Side-chain swaps in a nanobody against NrdR

The target is the transcriptional repressor NrdR from an Actinomycetes bacterium.

Target sequence: MHRFTTFERMDEVPLMITKTKGTRESFDRGKLISGVMAAAKGRPIDDDAVNALADSVEEELRLGGGGDVPSTRVGLAVLDRLRELDEVAYMRFASVYKNFDGAQDFQREAALLDKSPVS

Starting nanobody, numbered sequentially along the chain: QVQLVESGGGLVQAGGSLTLSCVASGRTSIILLMGWFRQAPGKEREFVAAIDRLGGRTNYADSVKGRFTISRDDAKNTVYLQMNSLKPEETAVYYCAASLRLSRVLPEEEVVYWGQGTQVTVSS

This is the structural model for those sequences.
């Protein structure tokens, strides 16, 4: 039984992303999935997990309100989920997304993972 | 766009067992974490248990560990809470909750969808 569908239809306009250079593009689910799959290569993460990750990111960004979404928010939303899903995939994705330039970047990012909340 | 419907609440004697169900409908592919909260009369709503979609990892409040079991049937988009050895102080409205994020504990502030709640009454 569906309670409400009207709100969802109003949010079906293209989700627009603003790159750091100021250029504007629509959210590309396929590109996001490809990036996550590359980071997850060889990890125990199946296609259903990657698809669910992508869908949840898109919906979270839509729920954040109007206007364009900075590309930095997209990357951070992906990292937030990877942090809990698989730390190796997290580090691989972070290295590309944050343009790591050396071992010190990995050390700093790994320290951020060690400060994860635990239940 | 996601609806959660609880069932299975009712009256049970102390020491008894009860199974709650929560059926998710709508665009359920966006949900990464589901769980249960409860609210006793005059008290703050509190976390009970959670299960994630992606690995089936579970977490429980300390007060229910060993007595409650959360499980998931993906084909039915349903999460179950098996409650054993129930105590009178567990009388509460139990709410199904869902988040678009993963975490070890389902923080109440990260809940995006709530059910309407189902009453559980444990008599002495």
């Amino acid at each position: 039984m569906h309670r409400f569908t009207t709100f969802e239809r109003m949010d079906e306009v293209p989700l627009m992303i603003t790159k750091t250079k100021g250029t504007r593009e629509s959210f590309d689910r396929g590109k996001l999935i490809s990036g996550v799959m590359a980071a997850a290569k060889g990890r125990p993460i199946d296609d259903d997990a990657v698809n669910a990750l992508a869908d949840s990111v898109e919906e979270e960004l839509r729920l954040g309100g109007g206007g364009d979404v900075p590309s930095t928010r997209v990357g951070l939303a992906v990292l937030d989920r990877l942090r809990e899903l698989d730390e190796v995939a997290y580090m691989r994705f972070a290295s590309v997304y944050k343009n790591f330039d050396g071992a010190q970047d990995f050390q700093r990012e790994a320290a951020l993972l060690d400060k994860s909340p635990v239940s | 766009q996601v609806q959660l419907v609880e069932s299975g609440g009712g009256l049970v004697q102390a020491g008894g067992s009860l199974t709650l169900s929560c059926v998710a409908s709508g665009r359920t592919s966006i949900i990464l974490l589901m769980g249960w909260f409860r609210q006793a009369p005059g008290k703050e709503r509190e976390f009970v248990a959670a299960i994630d979609r992606l690995g089936g990892r579970t977490n429980y409040a300390d007060s229910v560990k060993g007595r409650f079991t959360i499980s998931r049937d993906d084909a039915k988009n349903t999460v179950y809470l098996q409650m054993n050895s129930l105590k009178p102080e567990e009388t509460a409205v139990y709410y199904c909750a869902a988040s678009l994020r993963l975490s070890r504990v389902l923080p109440e502030e990260e809940v995006v969808y709530w059910g309407q709640g189902t009453q559980v009454t444990v008599s002495s």

All structures and outcomes here are computed rather than measured, so real binding may differ.

The first design, R101K+V112S, ranks far worse than the starting nanobody. In CDR3, Arg101 forms a salt bridge with target Glu60, whereas the lysine pairs with target Asp80. Ser112 gives up valine's faint contact with target Leu63, the binder shifts, and its Ser29 loses a hydrogen bond to target Asp55. Either swap could be responsible.

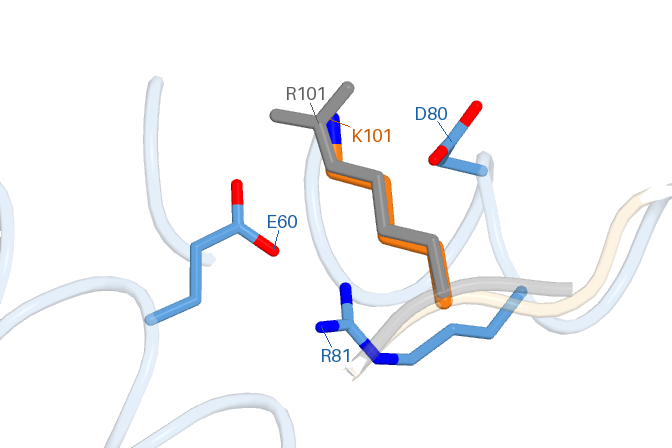
R101K near target Glu60, Asp80 and Arg81, with the old side chain gray, the new one orange and target residues blue. These views use one predicted model apiece and draw its polar contacts as dashes; a bond that most other predictions lack is treated as absent in the text.

With L54E+R57Q in CDR2, predicted binding is much weaker. Leu54 originally rests against target Ala49 and Leu85, and Arg57 hydrogen-bonds to the backbone of target Glu84. The variant cannot be placed reliably. A carboxylate would plausibly suit that nonpolar patch poorly, but its effect cannot be separated from losing the arginine.

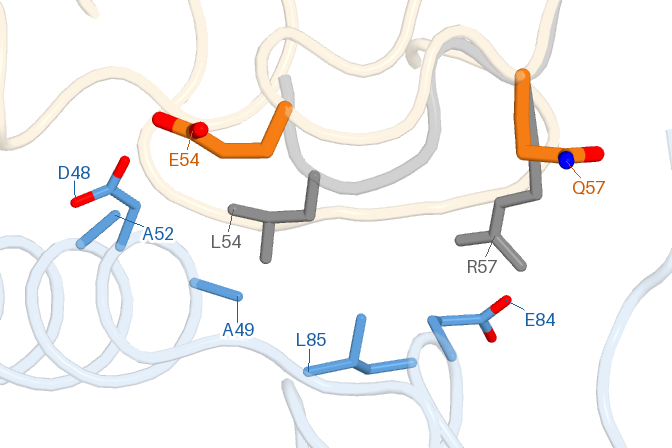
L54E+R57Q laid onto the earlier pose, near target Ala49, Glu84 and Leu85.

G26D+Y113G comes out far behind in the prediction. Gly26 in CDR1 has no stable target contact, and Tyr113 in CDR3 only grazes target Glu59, so the contacts hardly explain why the model finds no convincing pose. Removing one glycine and adding another might alter the shape of the loops.

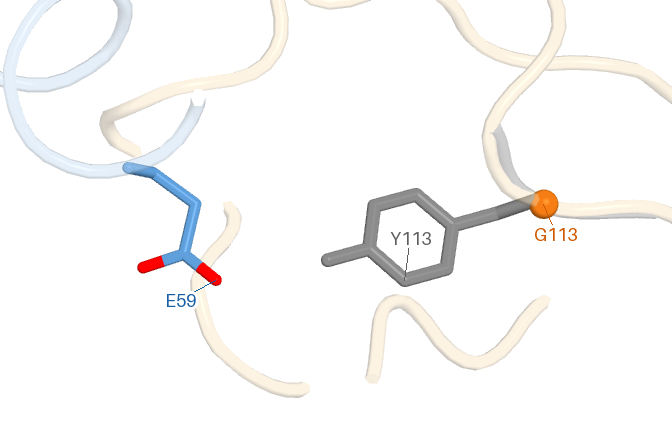
Y113G laid onto the earlier pose, beside target Glu59.

By the model, G26W+V105Y is much less likely to bind. Val105 in CDR3 normally touches target Ser119, while binder Gly26 has no steady partner. With both replaced by aromatics, the binder's placement becomes uncertain. The added bulk may be hard to accommodate at either site.

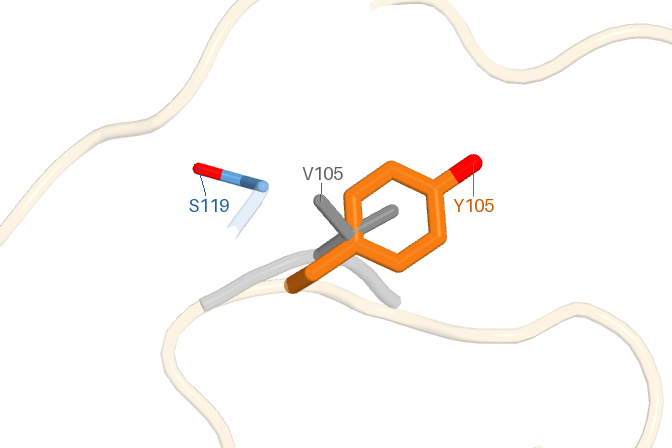
V105Y superimposed on the earlier pose, beside target Ser119.

R57V alone is predicted to be strongly deleterious. Valine's short, nonpolar side chain cannot reproduce arginine's hydrogen bond to the backbone of target Glu84, and it finds no other lasting contact. Binder Arg53 also loses its contact with target Ala52. This suggests that arginine's reach and hydrogen bonding matter here.

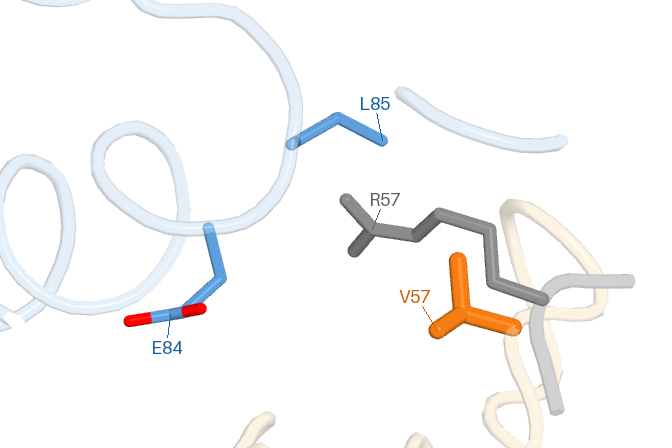
R57V with target Glu84 and Leu85.

Next, L32I in CDR1 ranks far worse. Leu32 nestles against target Ala52, Ser56 and Arg81, but the isoleucine version has no dependable pose. The two residues are isomers, so shape is the likely issue: isoleucine branches nearer the backbone and fills space differently.

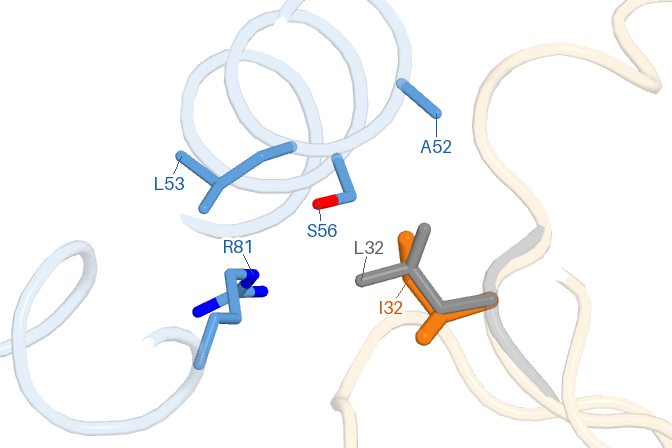
L32I laid onto the earlier pose, among target Ala52, Ser56 and Arg81.

I30R makes predicted binding much weaker. Ile30 in CDR1 lies against target Asp55 and Glu59, and although arginine could in principle pair with those acids, the model can no longer place the binder with confidence. There may be too little room for such a long side chain against the helix.

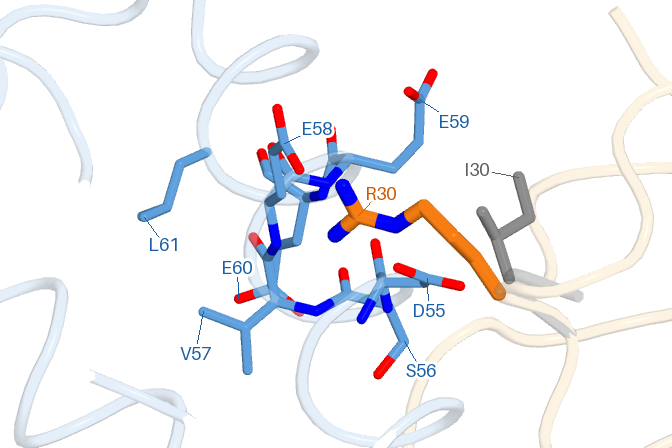
I30R superimposed on the earlier pose, along target Asp55 through Leu61.

The pair R27E+R101L falls far behind the starting design in the prediction. Arg27 in CDR1 and Arg101 in CDR3 form salt bridges with target Glu59 and Glu60, respectively. Neither replacement can do that, and no reliable pose emerges. Losing both positive charges and adding a negative one probably suits this acidic helix badly, though the swaps are not tested separately.

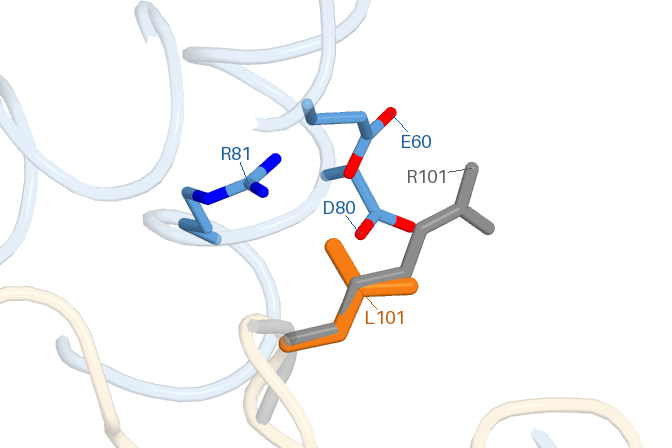
R101L laid onto the earlier pose, near target Glu60, Asp80 and Arg81.

G55L in CDR2 ranks better and is carried forward as the best design so far. Glycine has no steady contact, whereas leucine reaches target Leu85, which binder Leu54 also touches. Binder Arg57 trades its hydrogen bond to the backbone of target Glu84 for a salt bridge with that residue, while binder Arg53 leaves target Ala52. Fuller nonpolar coverage of Leu85 and the new charge pair plausibly account for the gain.

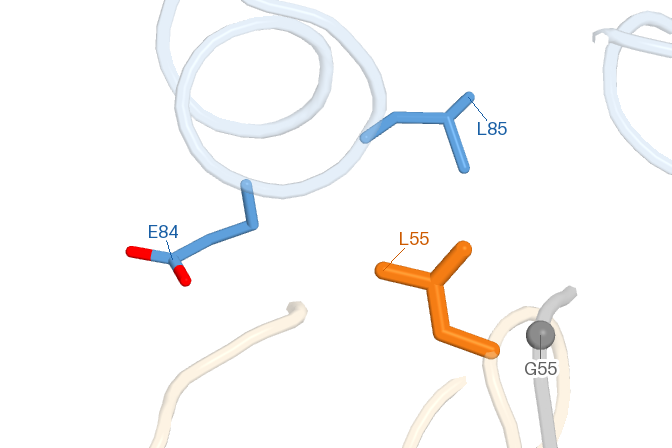
G55L with target Glu84 and Leu85.

On that background, L32N is predicted to be strongly deleterious. A smaller, polar amide replaces the leucine that sits against target Ala52, Ser56 and Arg81, and the pose becomes uncertain. Together with L32I, this suggests that the site depends on leucine's particular nonpolar shape.

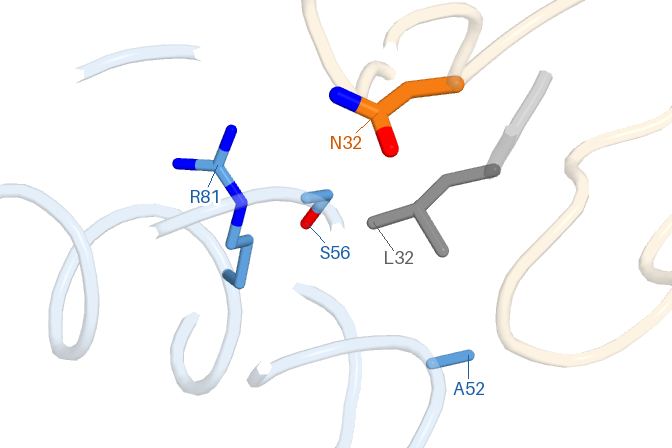
L32N with target Ala52, Ser56 and Arg81.

I30S+L55V ranks about level with the best design so far and is not kept. Ser30 still lies against target Asp55 and Glu59, while the shorter Val55 only brushes target Leu85. Elsewhere, binder Arg104 gains a salt bridge with target Glu84, and binder Tyr113 a hydrogen bond to target Glu59. These gains may offset the reduced nonpolar contact.

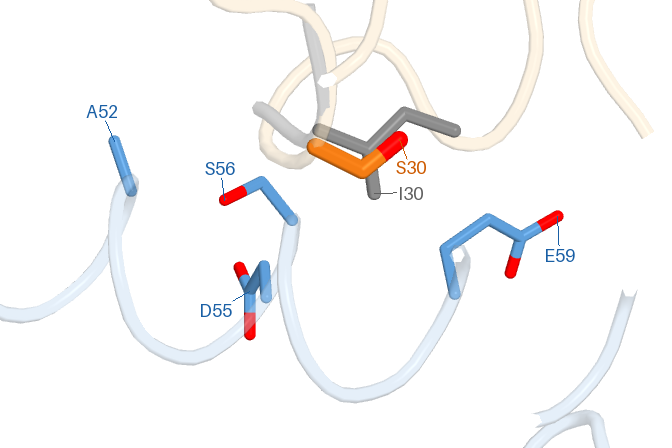
I30S beside target Asp55 and Glu59.

R57Y+L100N is much less likely to bind than the best design so far, by the model. Tyrosine cannot keep Arg57's salt bridge with target Glu84. Leu100 in CDR3 lies across target Glu59 and Glu60 and makes a backbone hydrogen bond to target Arg81, and asparagine offers less nonpolar surface there. The variant has no trustworthy pose, and either swap could be the cause.

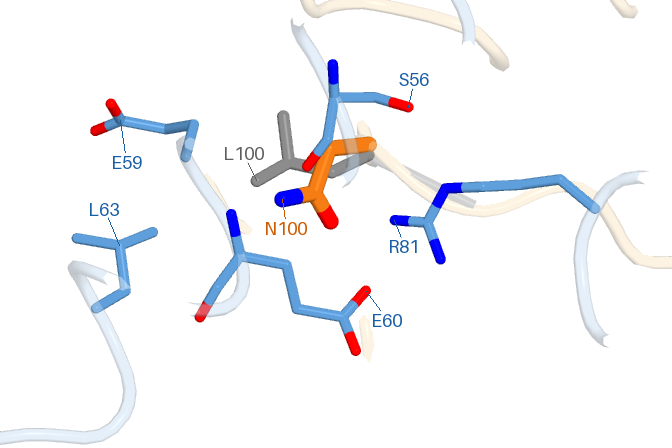
L100N laid onto the earlier pose, near target Glu59, Glu60 and Arg81.

V112I in CDR3 is predicted to be neutral, so valine stays. The extra carbon turns a glancing contact with target Leu63 into a fuller one, but that apparently adds too little to matter.

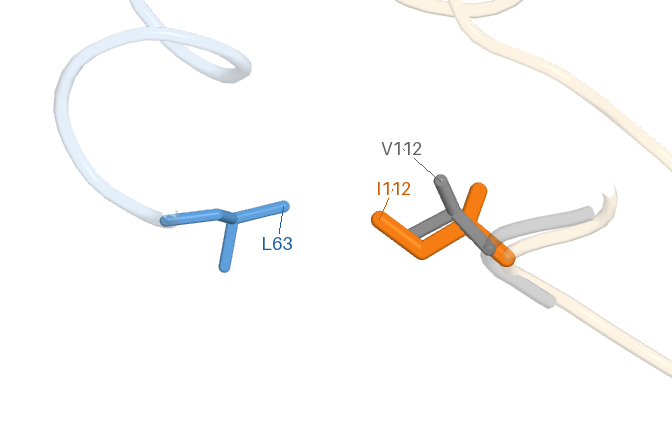
V112I beside target Leu63.

For G26S+L55I, predicted binding is much weaker. Ser26, like the glycine, has no lasting target contact, and Ile55 meets target Leu85 as the leucine does, so the contacts do not explain the drop. Losing glycine's flexibility or adding a branch near the backbone might strain a loop.

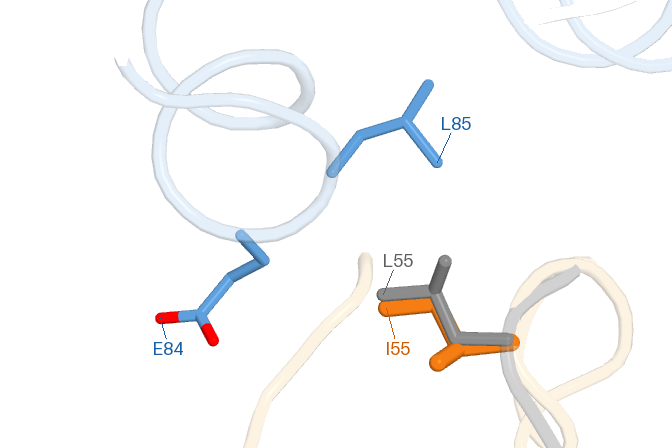
L55I with target Glu84 and Leu85.

I30A+I31V in CDR1 comes out ahead in the prediction, and both swaps join G55L in the best design so far. Ala30 keeps the contacts with target Asp55 and Glu59, while position 31 has no stable partner before or after. Target Glu59 gains hydrogen bonds from binder Tyr113 and the backbone of framework Gln1, although binder Leu32 leaves target Arg81 and binder Arg27 approaches the similarly charged target Arg62. Smaller side chains may let the loop settle better against the helix, but neither swap can be credited alone.

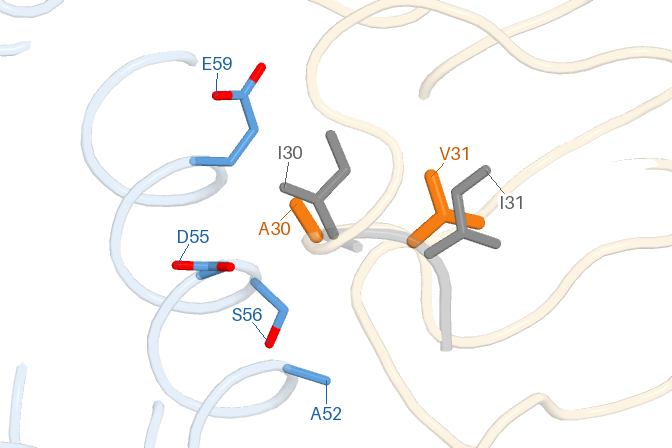
I30A+I31V near target Ala52, Asp55, Ser56 and Glu59.

Adding S103Y in CDR3 leaves the ranking about unchanged, and it is not carried forward. Serine skims target Glu84, and tyrosine touches target Ser119 just as lightly. Binder Arg53 and Arg101 pick up contacts with target Ala52 and Asp80, respectively, without evident benefit.

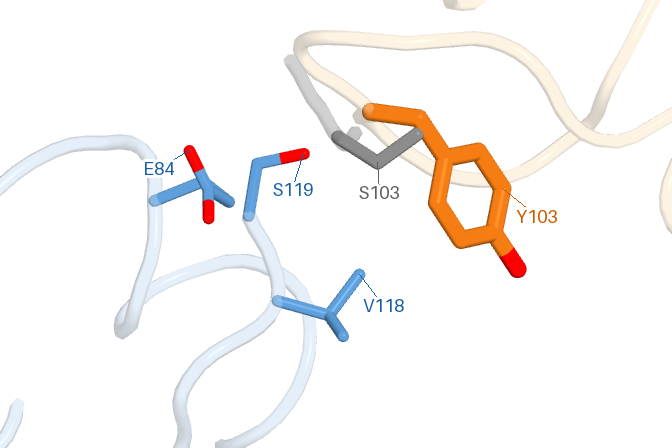
S103Y with target Glu84, Val118 and Ser119.

The best design overall is I30A+I31V+G55L, which ranks far better than the starting nanobody and has a confidently predicted interface.

Final sequence: QVQLVESGGGLVQAGGSLTLSCVASGRTSAVLLMGWFRQAPGKEREFVAAIDRLLGRTNYADSVKGRFTISRDDAKNTVYLQMNSLKPEETAVYYCAASLRLSRVLPEEEVVYWGQGTQVTVSS

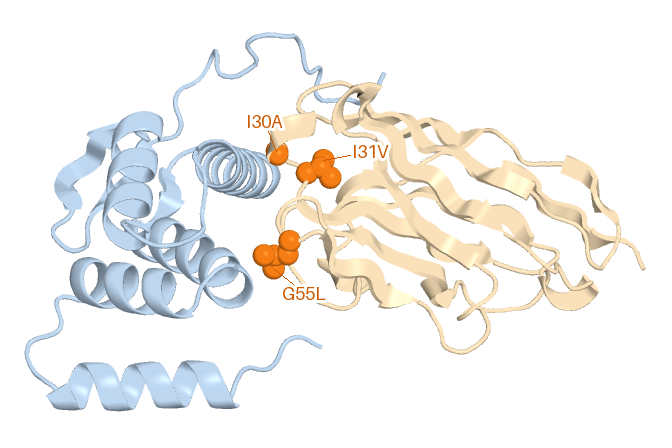
The whole final complex, with the target pale blue, the binder pale orange and the side chains changed by I30A+I31V+G55L as orange spheres.

Along this target's acidic helix, the predictions favor binder Arg27 and Arg101 pairing with target Glu59 and Glu60, and binder Ser29 and Tyr113 hydrogen-bonding to target Asp55 and Glu59. The binder's Leu32 and Leu100 supply nonpolar surface there, and its CDR1 does best with a small alanine at 30 together with valine at 31. On the other contacted helix, they favor binder leucines at 54 and 55 covering target Leu85, and binder Arg57 reaching target Glu84. The clearest things to avoid are isoleucine or asparagine at 32, a long arginine at 30 and a short, nonpolar valine at 57. Keeping binder Gly26 and Arg101 also looks prudent, since every design that replaces either ranks far worse, though always alongside another swap.